Shaping a minibinder against a bacterial histidine phosphatase family protein

The target, a bacterial protein of the histidine phosphatase family, has this sequence: MNNLFLRHGEVQNLKNIQYGSLPGYFLSEKGVLQAKKIGKLIKKDYKIKKIISSPLLRARETALAVNESLGLDITYSQNLTEWPGVSNWHGLTIEEIKLTADYKSYNEKSITLIKTKEPLEKVYERVFKLFSNNTDTLFISHQDTIRAFTYFYLKDENFSINRPYHCELQLIKNQNILSMTV

The starting design is a 70-residue minibinder: MMRARVYTADGEVLATVIYNDAYAAEAKALARSYIEQLPPEEREGAYVRKKRRDDPDEGNEELVFTYPNN

A model of the two together, with the target as the first chain:
């Protein structure tokens, strides 16, 4: 019984802006190729029966590219959308974010001290509902949403260092993550 | 948290297992199962090494096993 998480492919982001949960960021050419390649790996190695994807454009495009090899039903769930994060970071560059007080807390395992509109526990809960009610499913989502799920599910000690790469595939089994990239 | 990497016989990384110390036996089994999904000619000599995930020193990696040995 295999549930898989996939972070969407690389997006076009020329200014290196934290796009967070913002819509409208589409896959780069590399992102499309990443998704097609990981789709072939999934076809070869796993018996996935359906895809559930975040509705954000970058995840939808990833789902379509992955599905070229798989030919499965795709449904969309708001429960897989990106964590809105620290809301005052949206639209800032990574360098600008590094100047904020909350960046140090985010980096030093003090994530529970940061006030957010959606607590990470709630992100975990919305993803866990999908995870626990589905089998043989590929979930396509985002960096911090996947990370929030794995952080709580595995009782991880450090939120800030577990960052899936674009099109990183994660098999969740028996409190372990098998991570694969292309 | 621990990190166990699955390598080809030639030293290229194929996959990574992230696990809590309490589930080390299950992590080892997962890594072995992954090697067993490879084409048969690629299995022998594939190996797994582990370290603490937050340890920056790659020299602290320890061998877990070399397939097919336990």
């Amino acid at each position: 019984m295999n549930n898989l998480f996939l972070r969407h492919g690389e997006v076009q982001n020329l200014k290196n802006i934290q796009y967070g949960s913002l819509p409208g960021y589409f896959l780069s050419e590399k992102g499309v190729l990443q998704a097609k390649k990981i789709g072939k790996l999934i076809k070869k190695d796993y018996k996935i029966k359906k895809i559930i994807s975040s509705p954000l454009l970058r995840a939808r495009e990833t789902a379509l590219a992955v599905n070229e090899s798989l030919g499965l039903d795709i449904t969309y769930s708001q429960n897989l959308t990106e964590w809105p994060g620290v809301s005052n970071w949206h639209g800032l560059t990574i360098e600008e974010i590094k100047l904020t007080a909350d960046y140090k807390s985010y980096n030093e395992k003090s994530i529970t001290l940061i006030k957010t509109k959606e607590p990470l526990e709630k992100v975990y809960e919305r993803v866990f509902k999908l995870f626990s009610n589905n089998t043989d499913t590929l979930f396509i989502s985002h960096q911090d949403t996947i990370r929030a799920f794995t952080y709580f599910y595995l009782k991880d000690e450090n939120f800030s260092i577990n960052r899936p790469y674009h099109c990183e595939l994660q098999l969740i089994k028996n409190q372990n993550i098998l991570s694969m990239t292309v | 948290m621990m990190r166990a990497r699955v390598y080809t016989a030639d030293g290229e990384v194929l996959a990574t297992v992230i696990y809590n110390d309490a589930y080390a036996a299950e992590a080892k089994a997962l890594a072995r199962s992954y090697i067993e999904q490879l084409p048969p000619e690629e299995r022998e000599g594939a190996y797994v090494r582990k370290k603490r995930r937050d340890d920056p020193d790659e020299g602290n990696e320890e061998l877990v096993f070399t397939y097919p040995n336990n």

Every structure here, like every gain or loss reported, is a computational estimate rather than a measurement.

The binder's second strand pairs with a target strand, Thr16 and Ile18 making backbone hydrogen bonds to the target's Ser179 and Ile177. Its first helix lays Leu30 and Tyr34 against the target's Leu178. From its loops, Met1 touches the target's Asp156, and Arg53 forms a salt bridge with that same aspartate. Each design below alters the parent sequence, meaning the best so far.

1. Does changing Tyr23 to Leu make the binder less effective in the prediction? Result: yes, less effective. This loop tyrosine rests on the target's Gln175. Leucine meets the target's Asn176 and Ile177 instead, and the binder sits differently, so the ring may help hold the original placement.

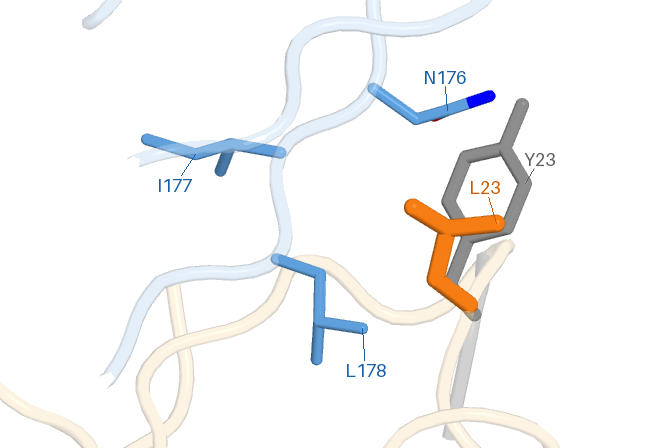
Tyr23 to Leu near the target's Asn176, Ile177 and Leu178, with the old binder overlaid on the new pose, the old side chain gray, the new orange and target residues blue. These views use one predicted model apiece and draw its polar contacts as dashes; some don't hold up in repeat predictions, and the text doesn't count them.

2. Can you tell whether Arg53 to Ser improves predicted affinity? Result: no, it drops. Arginine pairs with the target's Asp156 and lies against Ile161, whereas the serine version has no dependable placement. Serine is probably too short to replace either contact.

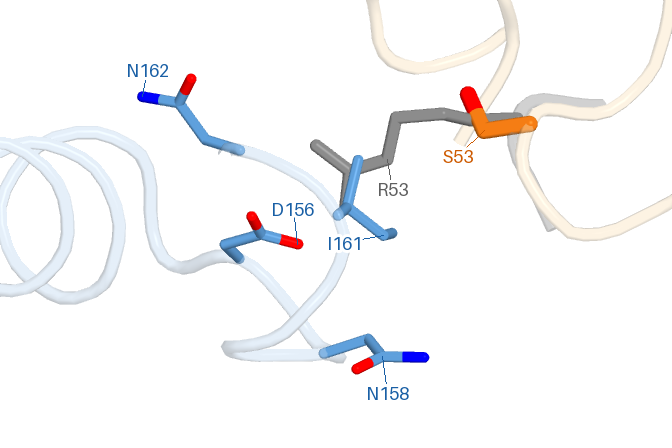
Arg53 to Ser, with the target's Asp156, Asn158, Ile161 and Asn162.

3. How does Arg53 to Tyr alter modelled recognition of the target? Result: recognition improves. The salt bridge goes, but the ring keeps contact with the target's Ile161, and the binder's Met1 gains the target's Asn158, Phe159 and Ile161. Added nonpolar packing plausibly outweighs the lost charge pair. This becomes the parent sequence.

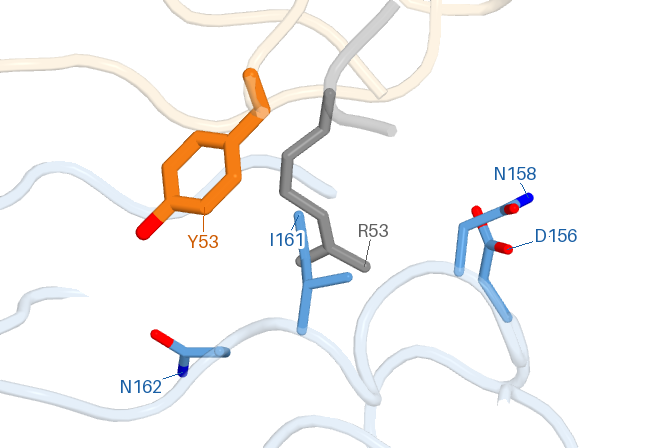
Arg53 to Tyr, with the target's Asp156, Asn158, Ile161 and Asn162.

4. Is Asn20 to Ser expected to weaken binding? Result: yes, greatly. Asn20, in the loop after the second strand, hydrogen bonds to the target's Asp156. With serine, the complex cannot be placed reliably. The shorter side chain may struggle to reach the aspartate in this parent sequence.

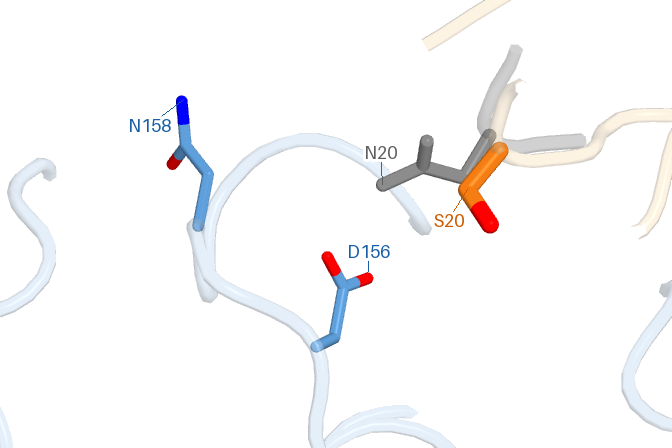
Asn20 to Ser, with the target's Asp156 and Asn158.

5. Do Ile18 to Leu, Asn20 to Ser and Tyr53 to Arg together raise predicted affinity? Result: yes, it rises. Leu18 preserves the strand pairing and packs against the target's Ser179 as well as Ile177. Ser20 now bonds to the target's Asp156 and touches Asn158. Arg53 takes up new target partners: a salt bridge with Glu168, packing on Tyr165 and a hydrogen bond to the Arg163 backbone. No single change can claim the gain, but serine's effect evidently depends on its company. All three are carried forward.

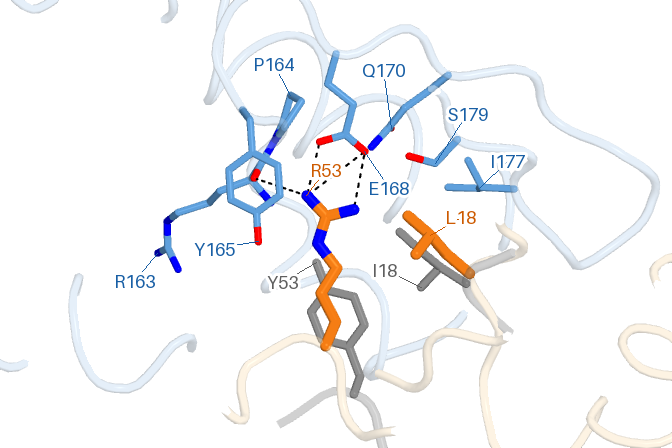
Ile18 to Leu and Tyr53 to Arg, with target residues including Arg163, Tyr165, Glu168, Ile177 and Ser179.

6. What do Leu18 to Phe and Ser20 to Tyr do to computed recognition? Result: it worsens sharply. No trustworthy binding arrangement emerges. Rings may be too bulky where leucine fits against the target's Ile177 and serine bonds to Asp156, though either change could be responsible.

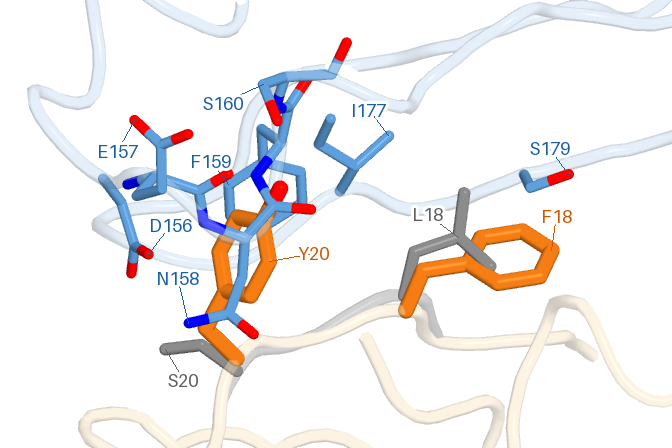
Leu18 to Phe and Ser20 to Tyr, overlaid on the earlier pose, near the target's Asp156, Asn158, Ile177 and Ser179.

7. Does Thr16 to Tyr leave a less effective binder in the model? Result: yes, far less effective. Tyrosine keeps the backbone bond to the target's Ser179 and adds a hydrogen bond to Glu168. However, the binder shifts: Met1 loses the target's Phe159 and Asn162, and Leu18 loses Ser179. Despite new helix contacts, accommodating a ring on this strand seems to cost more than it brings.

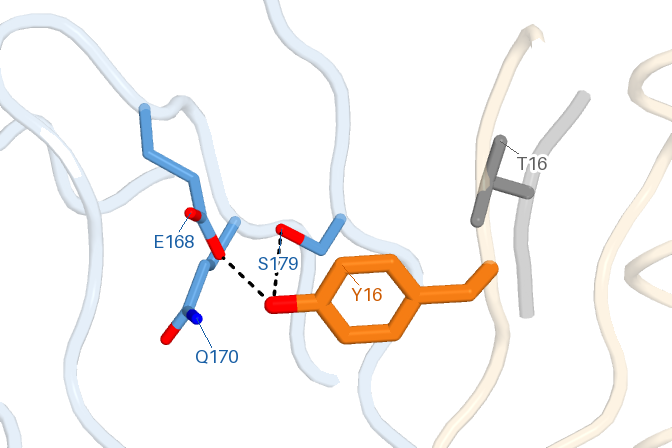
Thr16 to Tyr, with the target's Glu168, Gln170 and Ser179.

8. Would Met1 to Tyr with Glu26 to Ser improve predicted affinity? Result: no, it falls steeply. The pair leaves the binder without a convincing position. Met1 nestles against the target's Phe159, Ile161 and Asn162, while Glu26, on the first helix, only grazes the target's Asn174 to Asn176. Losing the flexible methionine is the likelier cause, but it is not tested alone.

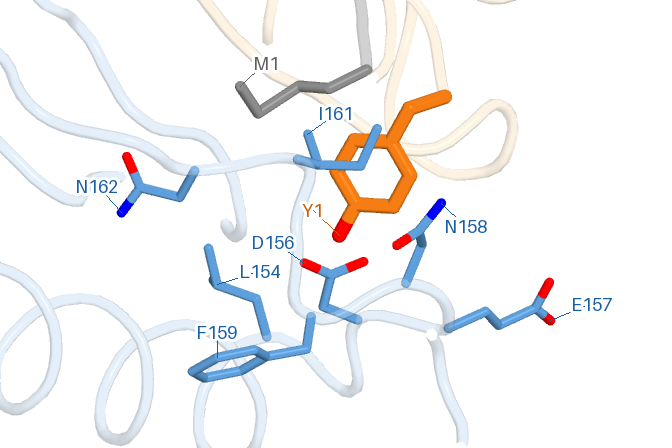
Met1 to Tyr, with target residues including Asn158, Phe159, Ile161 and Asn162.

9. How does Leu30 to Val affect modelled recognition? Result: it worsens. From the first helix, leucine reaches the target's Lys173; valine merely brushes Lys173, Asn176 and Leu178. Its shorter reach and poorer helix-forming tendency could both contribute.

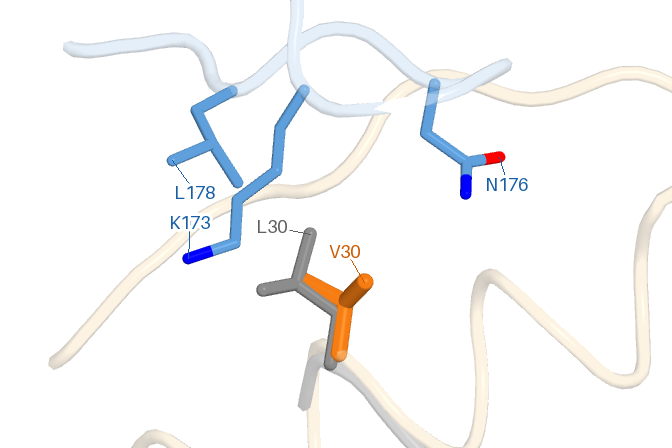
Leu30 to Val, with the target's Lys173, Asn176 and Leu178.

10. Are Gln37 to Lys and Asp54 to Tyr predicted to make the binder less effective? Result: no, more effective. Neither glutamine nor lysine at helix position 37 holds a lasting contact here. In the loop, Asp54 scarcely meets the target's Ile161, whereas tyrosine packs against Ile161 and Tyr165 and hydrogen bonds to the Arg163 backbone, a bond the binder's Arg53 gives up. Binder Ala27 also gains a backbone bond to the target's Asn176. A ring with a polar tip suits this mixed surface and probably explains the gain, although the changes are not separated. Both enter the parent sequence.

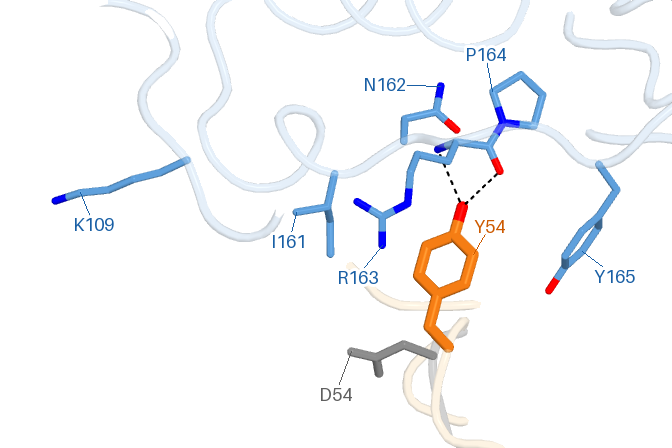
Asp54 to Tyr, with target residues including Ile161, Arg163, Pro164 and Tyr165.

11. Can you say whether Arg52 to Ser raises computed affinity? Result: no, it drops a long way. Arg52, on the third strand, only skims the target's Asn158, and serine makes no lasting contact. Yet the binder moves, pulling Met1 off the target's Phe159 and Asn162. The arginine's own contacts do not explain so large an effect.

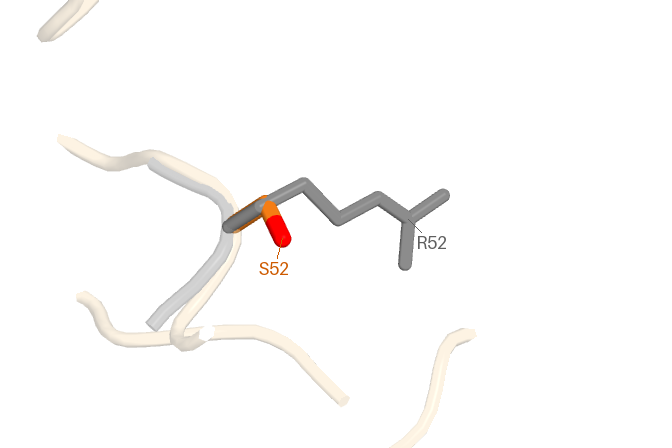
Arg52 to Ser, with the old binder overlaid on the new pose and no target residue near enough to draw.

12. How do Met1 to Gln, Ser20 to Ile and Arg53 to Ala alter predicted recognition? Result: it becomes much worse. Gln1 bonds to the target's Asp156 and keeps Ile161, but loses Phe159 and Asn162. Ile20 cannot make serine's side-chain hydrogen bond. Ala53 touches the target's Ile161 but gives up Glu168 and Tyr165. The binder shifts, and the loss cannot be pinned on one change.

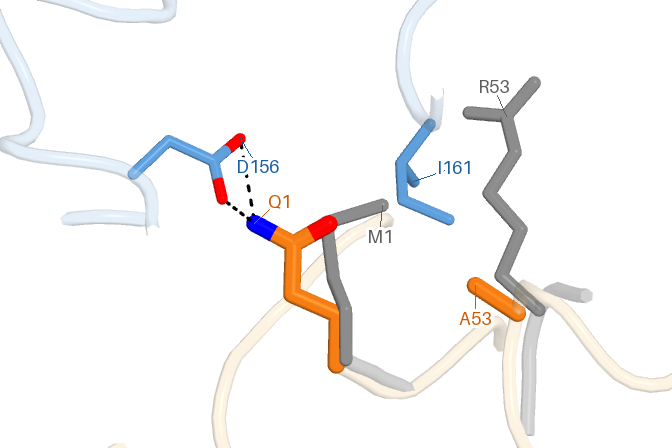
Met1 to Gln and Arg53 to Ala, with the old binder overlaid on the new pose, near the target's Asp156 and Ile161.

13. Is Arg53 to Leu expected to weaken binding? Result: yes, severely. Leucine loses the salt bridge to the target's Glu168 and the packing on Tyr165, hardly reaching Ile161. The binder's Tyr54 also loses its bond to the target's Arg163. Arginine's length and charge appear to support this whole loop's fit.

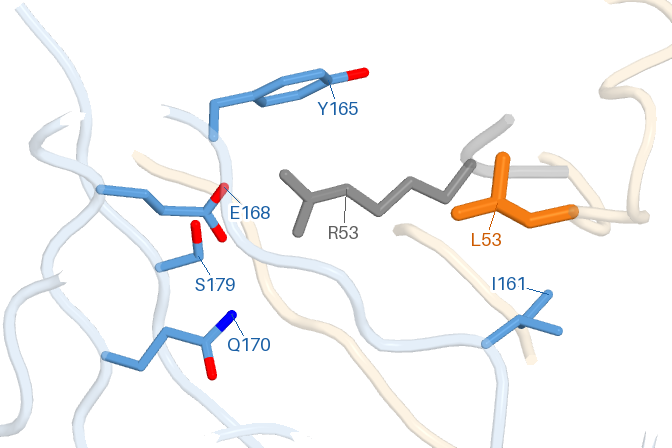
Arg53 to Leu, with target residues including Ile161, Tyr165 and Glu168.

14. Do Leu18 to Ser, Tyr19 to Met and Glu26 to Gln improve modelled affinity? Result: no, it drops markedly. The binder finds no reliable seat. Tyr19, on the second strand, and Glu26 have only glancing contacts, so removing leucine's packing against the target's Ile177 and Ser179 is the leading, unproven, explanation.

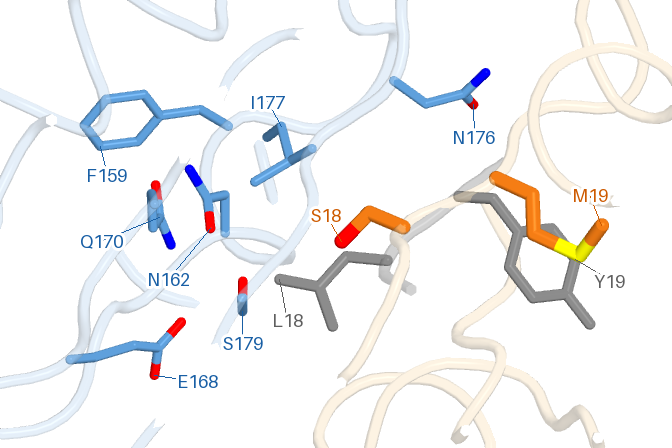
Leu18 to Ser and Tyr19 to Met, with target residues including Phe159, Asn176, Ile177 and Ser179.

15. How does Arg53 to Tyr alter computed recognition in the present parent sequence? Result: it worsens greatly. Tyrosine packs on the target's Ile161, as in design 3, but now sacrifices Glu168 and Tyr165, while the binder's Thr16 and Leu18 lose their packing on the target's Ser179. With Tyr54 already covering Ile161, a second ring probably adds little to repay those losses.

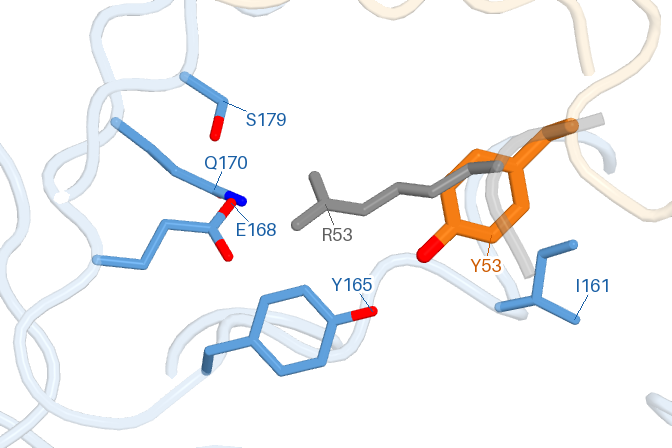
Arg53 to Tyr, with target residues including Ile161, Tyr165 and Glu168.

The best overall is design 10, predicted to bind far better than the start and with a confidently modelled interface. It carries Ile18 to Leu, Asn20 to Ser, Gln37 to Lys and Asp54 to Tyr: MMRARVYTADGEVLATVLYSDAYAAEAKALARSYIEKLPPEEREGAYVRKKRRYDPDEGNEELVFTYPNN

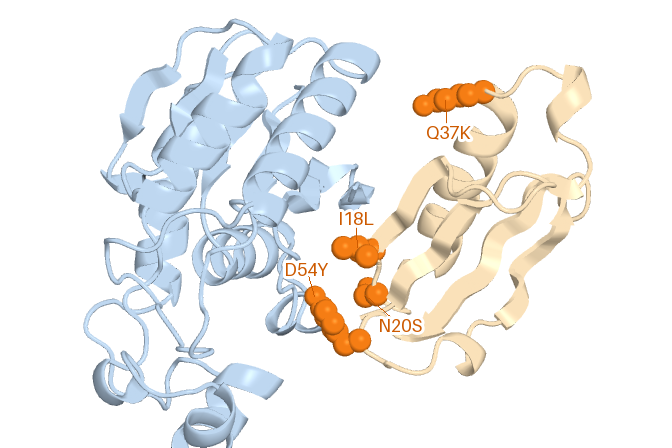
The final complex, with the target pale blue, the binder pale orange and side chains that differ from the start as orange spheres.

For this target, the predictions favor a binder strand paired with its Ile177 and Ser179, with compact threonine at binder position 16 and medium-sized, nonpolar leucine at 18. They favor a small hydrogen-bond donor at 20 for the target's Asp156, methionine at 1 for its Phe159 and Ile161, and tyrosine at 54 for its Ile161, Tyr165 and Arg163 backbone. In that setting, position 53 needs long, positively charged arginine to reach the target's Glu168. Binder Tyr23, Leu30 and Tyr34 cover the target's Gln175, Lys173 and Leu178.

The predictions argue against rings at 16, 18 or 20, shortening Leu30, and trading Tyr23 for leucine or Arg52 for serine. They also warn against judging a change apart from its neighbours: Ser20 and Tyr53 each appear in both an improved design and a much poorer one.